Tuning a minibinder against a Marvinvirus helix-turn-helix protein

The target was a helix-turn-helix DNA binding protein from Marvinvirus, possibly just one domain of it.

Target sequence: MGADQYPEFKKITEPVFADVEAIVMMARDRYYLPLKAVERRVAAHLMHRSGMCYQEIAEVMRVRKRSVERYLEHPVPPIYDIDENGQRVSVSIETLTNMSVEVDTIAV

Starting binder, 69 residues: SALRKFIKENMSKEVMKKVYNIVMNAYSEEEMKEKVRKVLEKYGVDADAFFGQYDFSDQHVLDIIDDLQ

The site spanned helical target residues, including V38, R40, R41, R66, S67, R70 and Y71, and loop residues such as F9, K10, I12, R64, H74 and P77. Nothing was measured: the structures and binding effects are a prediction model's presumably reasonable guesses. Each step mutated the baseline, meaning the best design up to then. Mutated residues are always the binder's, and the partners they touched are the target's.

1. Y20L in helix 2, A26W in the following loop and Y43H in helix 3 went into a starting design that had no reliable placement, so the old contacts were unknown. The calculation strongly favored this variant, which became the baseline. L20 lay against target R70, H43 hydrogen-bonded to Y6, and W26 covered F9, K10, K11 and I12 while hydrogen-bonding to the K10 backbone. The broad indole plausibly supplied an anchor that alanine could not.

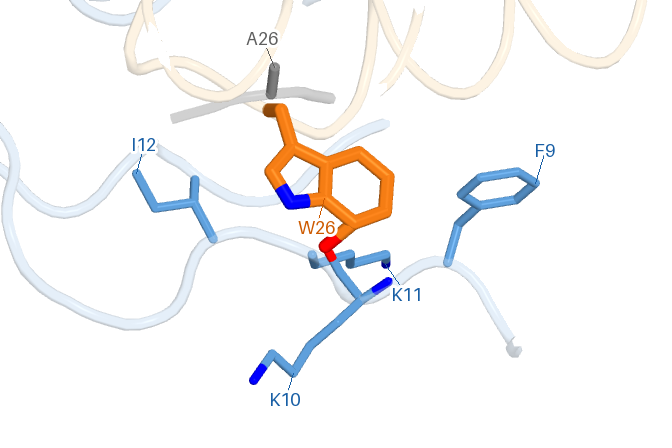
A26W by target F9, K10, K11 and I12, with the old binder overlaid on the new pose (old side chain gray, new orange, target residues blue). Here and below, any dashes link polar atoms that lie close in one sampled model; the text counts only contacts that most of the models share.

2. W26E, V39R and H43Y replaced the tryptophan on target F9 through I12, a helix 3 valine touching F9 and the histidine bonded to Y6. Predicted binding was far weaker. No dependable complex emerged, perhaps because charged groups now occupied positions that had made nonpolar contacts.

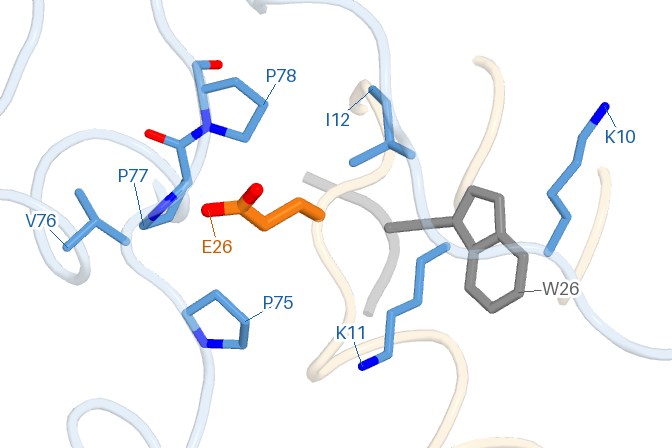
W26E overlaid on the earlier pose, near target K10, I12 and P77.

3. K18E, M24E and W26A changed a helix 2 lysine touching target Y6, a loop methionine against R41, R70, Y71 and H74, and the tryptophan. The calculation disfavored them. The binder moved, E18 lost contact, and A26 only grazed A37 and R41. E24 gained a salt bridge to R70, which apparently could not repay the lost packing.

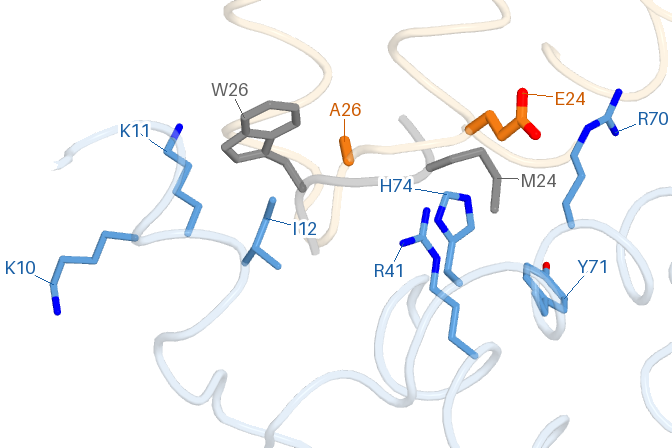
M24E and W26A with target I12, R41, R70 and H74.

4. K18E came with D58S and D63E in helix 5. K18 had touched target Y6, D58 had salt-bridged R40 and R41, and D63 had paired with R64. This variant was predicted to bind much more weakly and could not be placed reliably. Serine cannot form a salt bridge, and glutamate holds its charge farther out than aspartate, so either may have disturbed the arginine pairing.

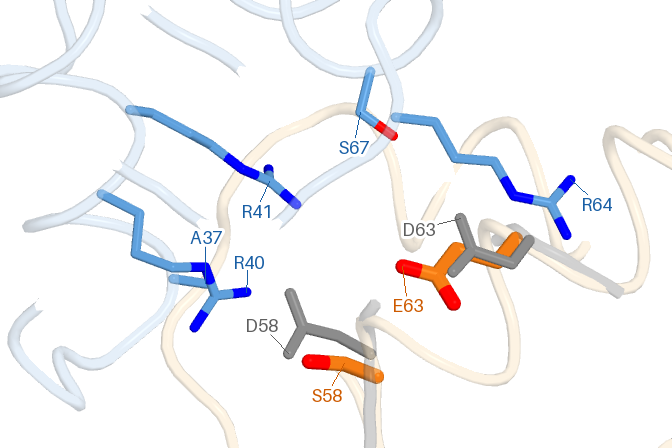
D63E and D58S overlaid on the earlier pose, near target R40, R41 and R64.

5. The mutations were N25W, Y27V, D63Y and D66F. In the loop, N25 had touched target K11 and hydrogen-bonded to H74, while Y27 met V38, R41 and P77. In helix 5, D63 had paired with R64, and D66 with R66 and R70. The set was heavily disfavored by the calculation. Its binding mode was unresolved, but aromatic rings were probably poor substitutes for acids facing arginines.

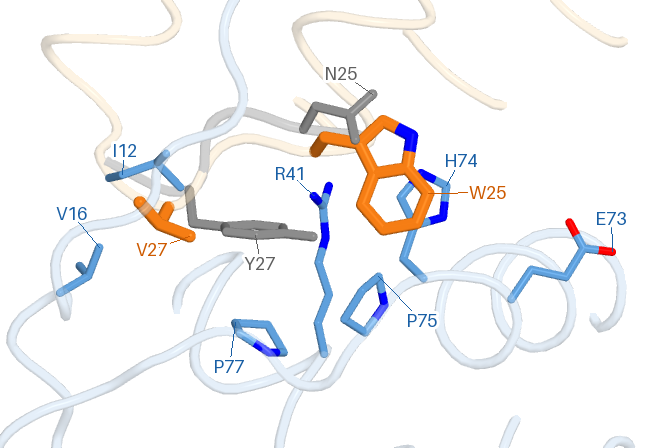
Y27V and N25W overlaid on the earlier pose, near target I12, R41, H74 and P77.

6. H43L, D58E and D66Y altered the partners of target Y6, of R40 and R41, and of R66 and R70, respectively. Much weaker binding was predicted, with no trustworthy placement. As in step 5, losing the charge at binder position 66 was one plausible cause.

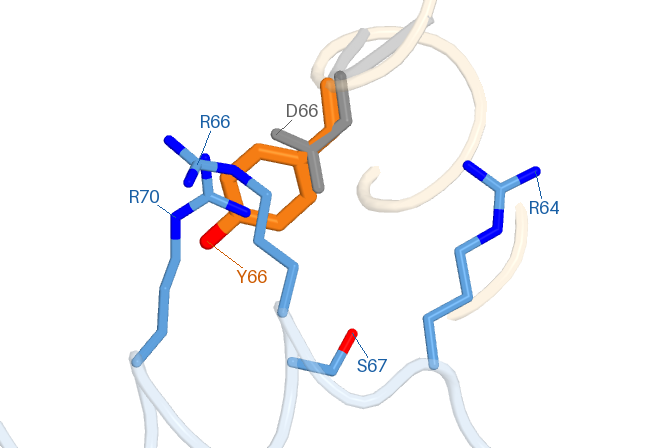
D66Y overlaid on the earlier pose, near target R64, R66 and R70.

7. L20Y, K42G and D67E changed the leucine on target R70, a helix 3 lysine on Y6 and a helix 5 aspartate bridging to R64. The calculation came down hard against them and found no convincing complex. Glycine may have loosened helix 3, or the longer acid may have fitted R64 poorly.

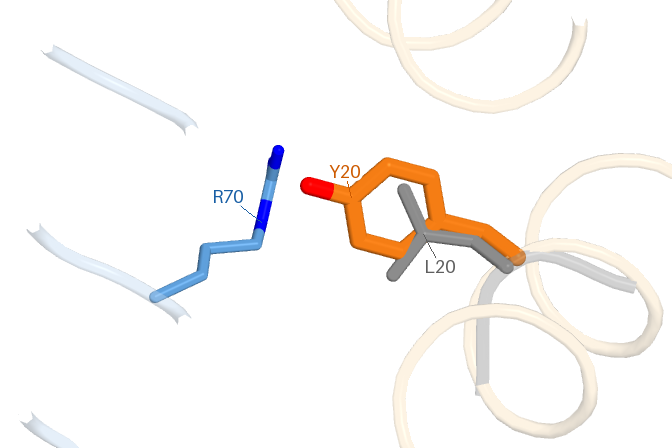
L20Y overlaid on the earlier pose, beside target R70.

8. E14M, M24L and W26R replaced a helix 2 glutamate with no lasting contact, the methionine against target R41, R70, Y71 and H74, and the tryptophan on F9 through I12. The variant was predicted to bind far more weakly. Its position was uncertain, though trading the indole for a positive charge near target lysines and arginines looked unhelpful.

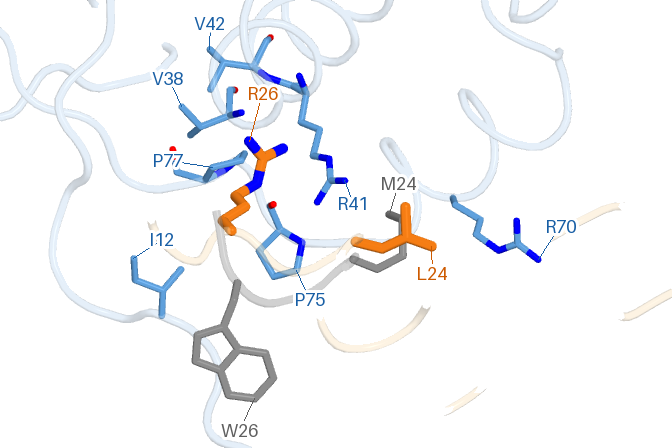
W26R and M24L overlaid on the earlier pose, near target I12, R41 and R70.

9. K18Q, I22F and D58N involved helix 2 residues touching target Y6 and F9, plus the aspartate bridging R40 and R41. They were disfavored by the calculation, and the placement was unreliable. Asparagine keeps roughly the shape of aspartate without its charge, so lost attraction may have contributed.

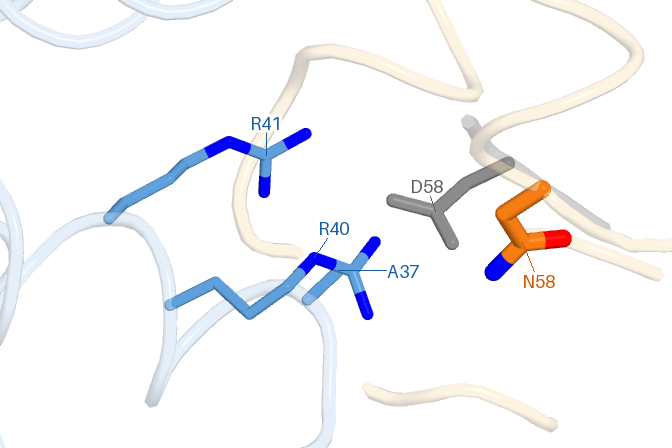
D58N with target A37, R40 and R41.

10. L20Y, M24N, Y27L and Q59E came together. L20 had touched target R70, M24 had met R41, R70, Y71 and H74, and Y27 had met V38, R41 and P77. Q59, in helix 5, had touched V63 and hydrogen-bonded to S67 and Y71. Tighter binding was predicted, and this became the baseline.

The binder settled somewhat differently. E59 kept the glutamine's hydrogen bonds and added salt bridges to target R40 and R70, an attractive explanation, though it was not tested alone. Y20 hydrogen-bonded to R66, N24 made backbone hydrogen bonds with R41 and H74, and L27 nestled against I12, V38 and P77. Binder D63 also reached R70, while K18, N25 and W26 let go of Y6, K11 and F9, respectively. L20Y had also appeared in step 7, so it evidently did not decide the outcome by itself.

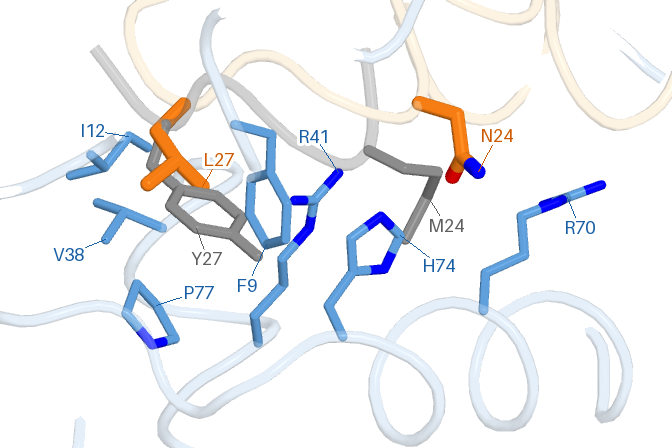
Y27L and M24N with target I12, V38, R41, H74 and P77.

11. V23I, L27M and E59L changed a helix 2 valine brushing target R41, the leucine on I12, V38 and P77, and the glutamate linking R40, S67, R70 and Y71. Predicted binding became much weaker, with no settled arrangement. A leucine at 59 offers neither salt bridges nor side-chain hydrogen bonds, which likely mattered.

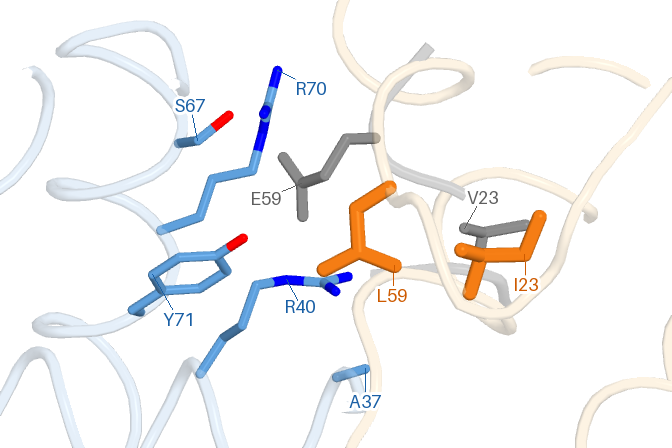
E59L and V23I with target R40, S67, R70 and Y71.

12. Y54E lay in a loop, H60N and I64T in helix 5, and none of the old residues had consistently touched the target. The calculation favored the trio, making it the baseline. The new residues made no lasting contact either, but N24 gained a hydrogen bond to target R41 and W26 reached V38. The mutated sites' contacts did not explain the gain, though extra negative charge may have suited this basic surface.

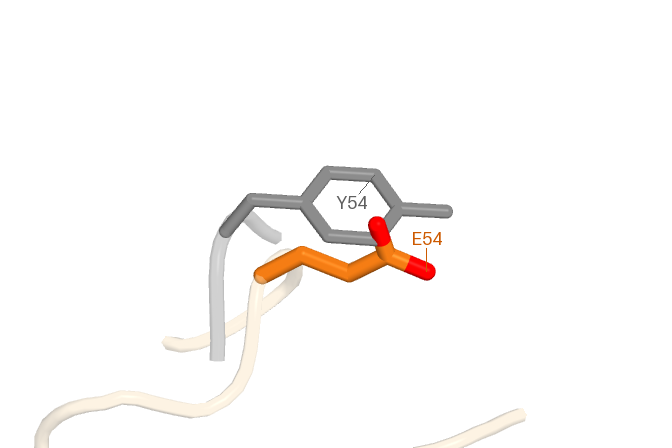
Y54E, with no target residue close enough to draw.

13. N25Y, W26F and Q69L replaced an asparagine with a backbone hydrogen bond to target R41, the tryptophan now lying among F9, I12, V38, R41, P77 and P78, and a terminal glutamine away from the target. This was strongly disfavored by the calculation. Y25 and F26 touched only F9, L69 stayed clear, and N24 traded its side-chain bond to R41 for backbone bonds. Phenylalanine seemed unable to fill the tryptophan's place.

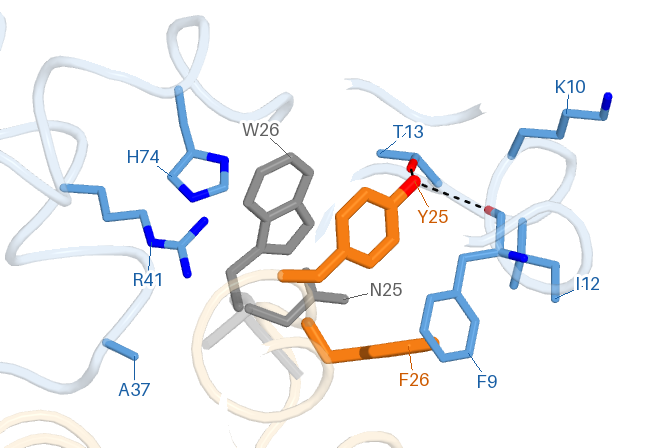
W26F and N25Y with target F9, K10, I12 and R41.

14. N24D, W26Q, D58Q and E59H changed the asparagine bonded to target R41, the tryptophan amid the nonpolar patch, the aspartate paired with R40 and the glutamate bridging R40 and R70. The model predicted far weaker binding and could not dock the variant convincingly. Removing the indole and both acids at once probably cost too much.

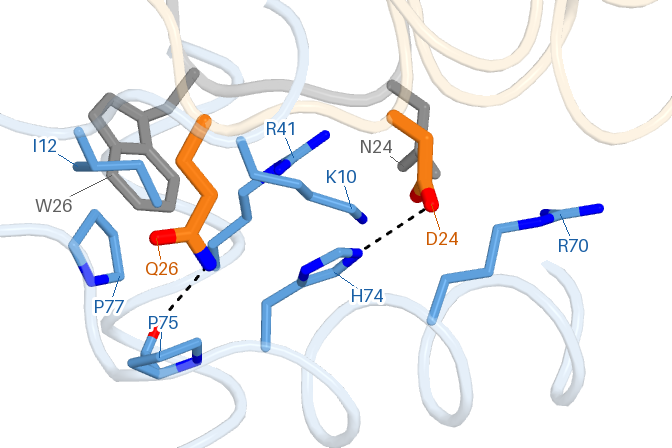
W26Q and N24D with target I12, R41, R70 and P77.

15. Here the mutations were L27Y, L62V, D67T and Q69Y. L27 now touched target K10, L62 in helix 5 lay against R70 with a backbone hydrogen bond, D67 paired with R64, and Q69 had no regular partner. The calculation strongly disfavored the result, leaving its placement unclear. Threonine removed a charge, and beta-branched valine and threonine may both have strained the helix.

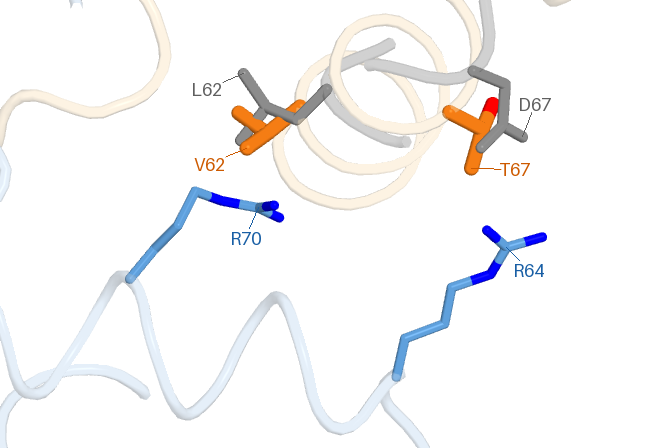
L62V and D67T with target R64 and R70.

16. W26F, D63E and I65Q altered the tryptophan in the nonpolar patch, the aspartate bridging target R64 and R70, and a noncontacting helix 5 isoleucine. Binding was predicted to be much weaker. F26 just brushed F9, E63 held R64 but lost R70, and Q65 stayed clear. Binder L62 also lost its hydrogen bond to R70. Even these conservative swaps at 26 and 63 seemed to spoil the fit.

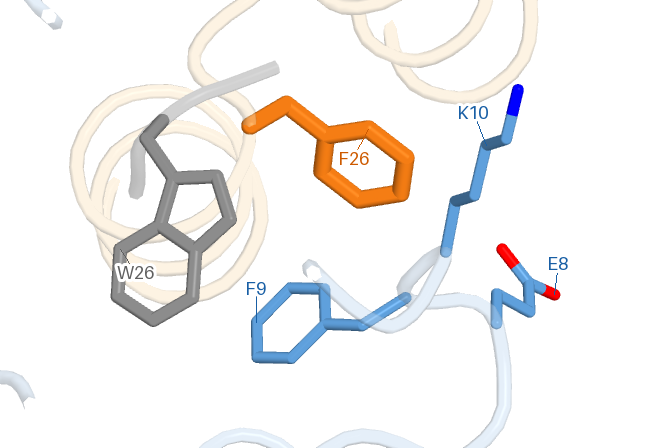
W26F by target E8, F9 and K10, with the old binder overlaid on the new pose.

17. N21K, D58E and E59H changed a noncontacting helix 2 asparagine, the aspartate on target R40 and the glutamate linking R40, S67, R70 and Y71. They were sharply disfavored by the calculation. The binder repositioned, K21 found no partner, and E58 kept the R40 bridge while touching A37. H59 only hydrogen-bonded to R40 and touched target V63, suggesting that the glutamate's lost network was the larger cost.

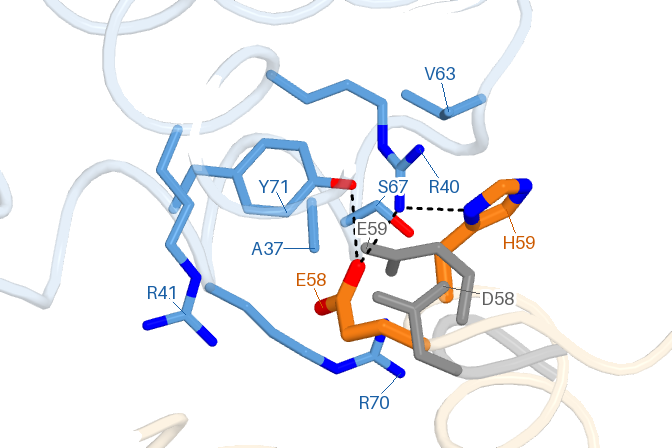
E59H and D58E with target R40, V63, S67, R70 and Y71.

18. N24E, W26A and L27Y rewrote the loop, replacing the asparagine on target R41 and R70, the tryptophan in the nonpolar patch and the leucine on K10. The prediction was for far weaker binding. In an altered orientation, E24 hydrogen-bonded to R41 and H74, A26 made only a backbone bond to R41, and Y27 met V16 and V38. These contacts apparently could not replace the indole.

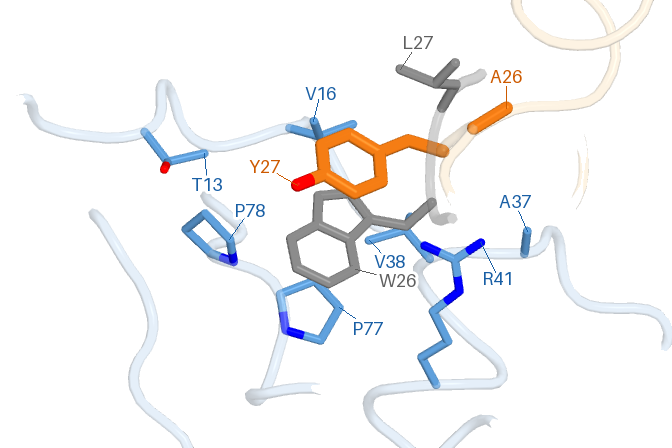
W26A and L27Y with target V16, V38, R41 and P77.

19. L27N, L62V and D67E changed the residues touching target K10, R70 and R64, respectively. The calculation strongly disfavored them and gave no credible placement. L62V and D67E had each appeared in an earlier disfavored set, hinting that side-chain shape mattered along helix 5 even with charge preserved.

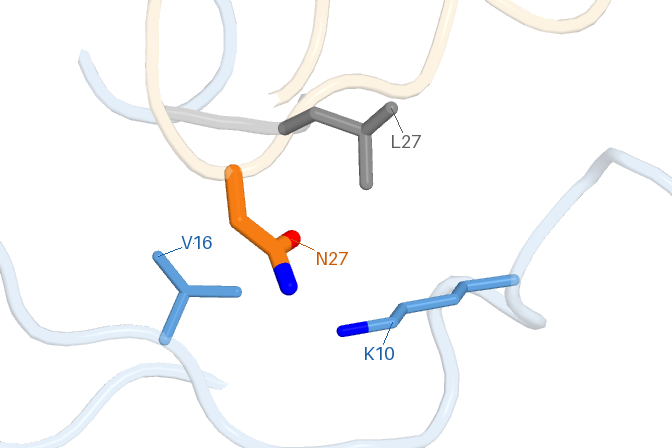
L27N with target K10 and V16.

The best design came from step 12 and carried the mutations of steps 1, 10 and 12, with position 20 back at tyrosine. It had a confidently modelled interface and was predicted to bind far more tightly than the start.

Final binder: SALRKFIKENMSKEVMKKVYNIVNNWLSEEEMKEKVRKVLEKHGVDADAFFGQEDFSDENVLDTIDDLQ

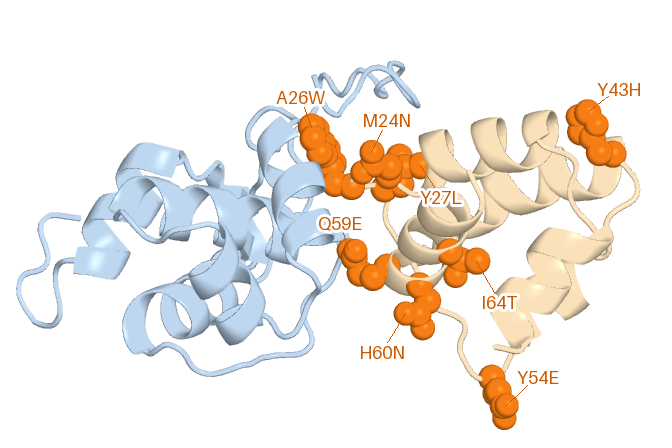
The final complex, with the target pale blue, the binder pale orange and side chains that differ from the start as orange spheres.

For this target, the predictions favored a large aromatic anchor together with an acidic helix face. Binder W26 supplied the anchor, against target F9, I12, V38, R41, P77 and P78. Every variant that replaced it was disfavored, even with phenylalanine. Beside it, binder N24 and the N25 backbone hydrogen-bonded to R41, and L27 touched K10.

On helix 5, the predictions favored glutamate at 59, reaching target R40, S67, R70 and Y71, and aspartates at 58 (to R40), 63 (to R64 and R70), 66 (to R66 and R70) and 67 (to R64). Binder L62 and Y20 added packing and hydrogen bonding at R70.

The changes to avoid, by these calculations, were replacing the tryptophan, neutralizing those acids, lengthening the aspartates to glutamate and putting valine at 62. Since mutations always came in groups, the recurring patterns deserve more trust than the verdict on any single one.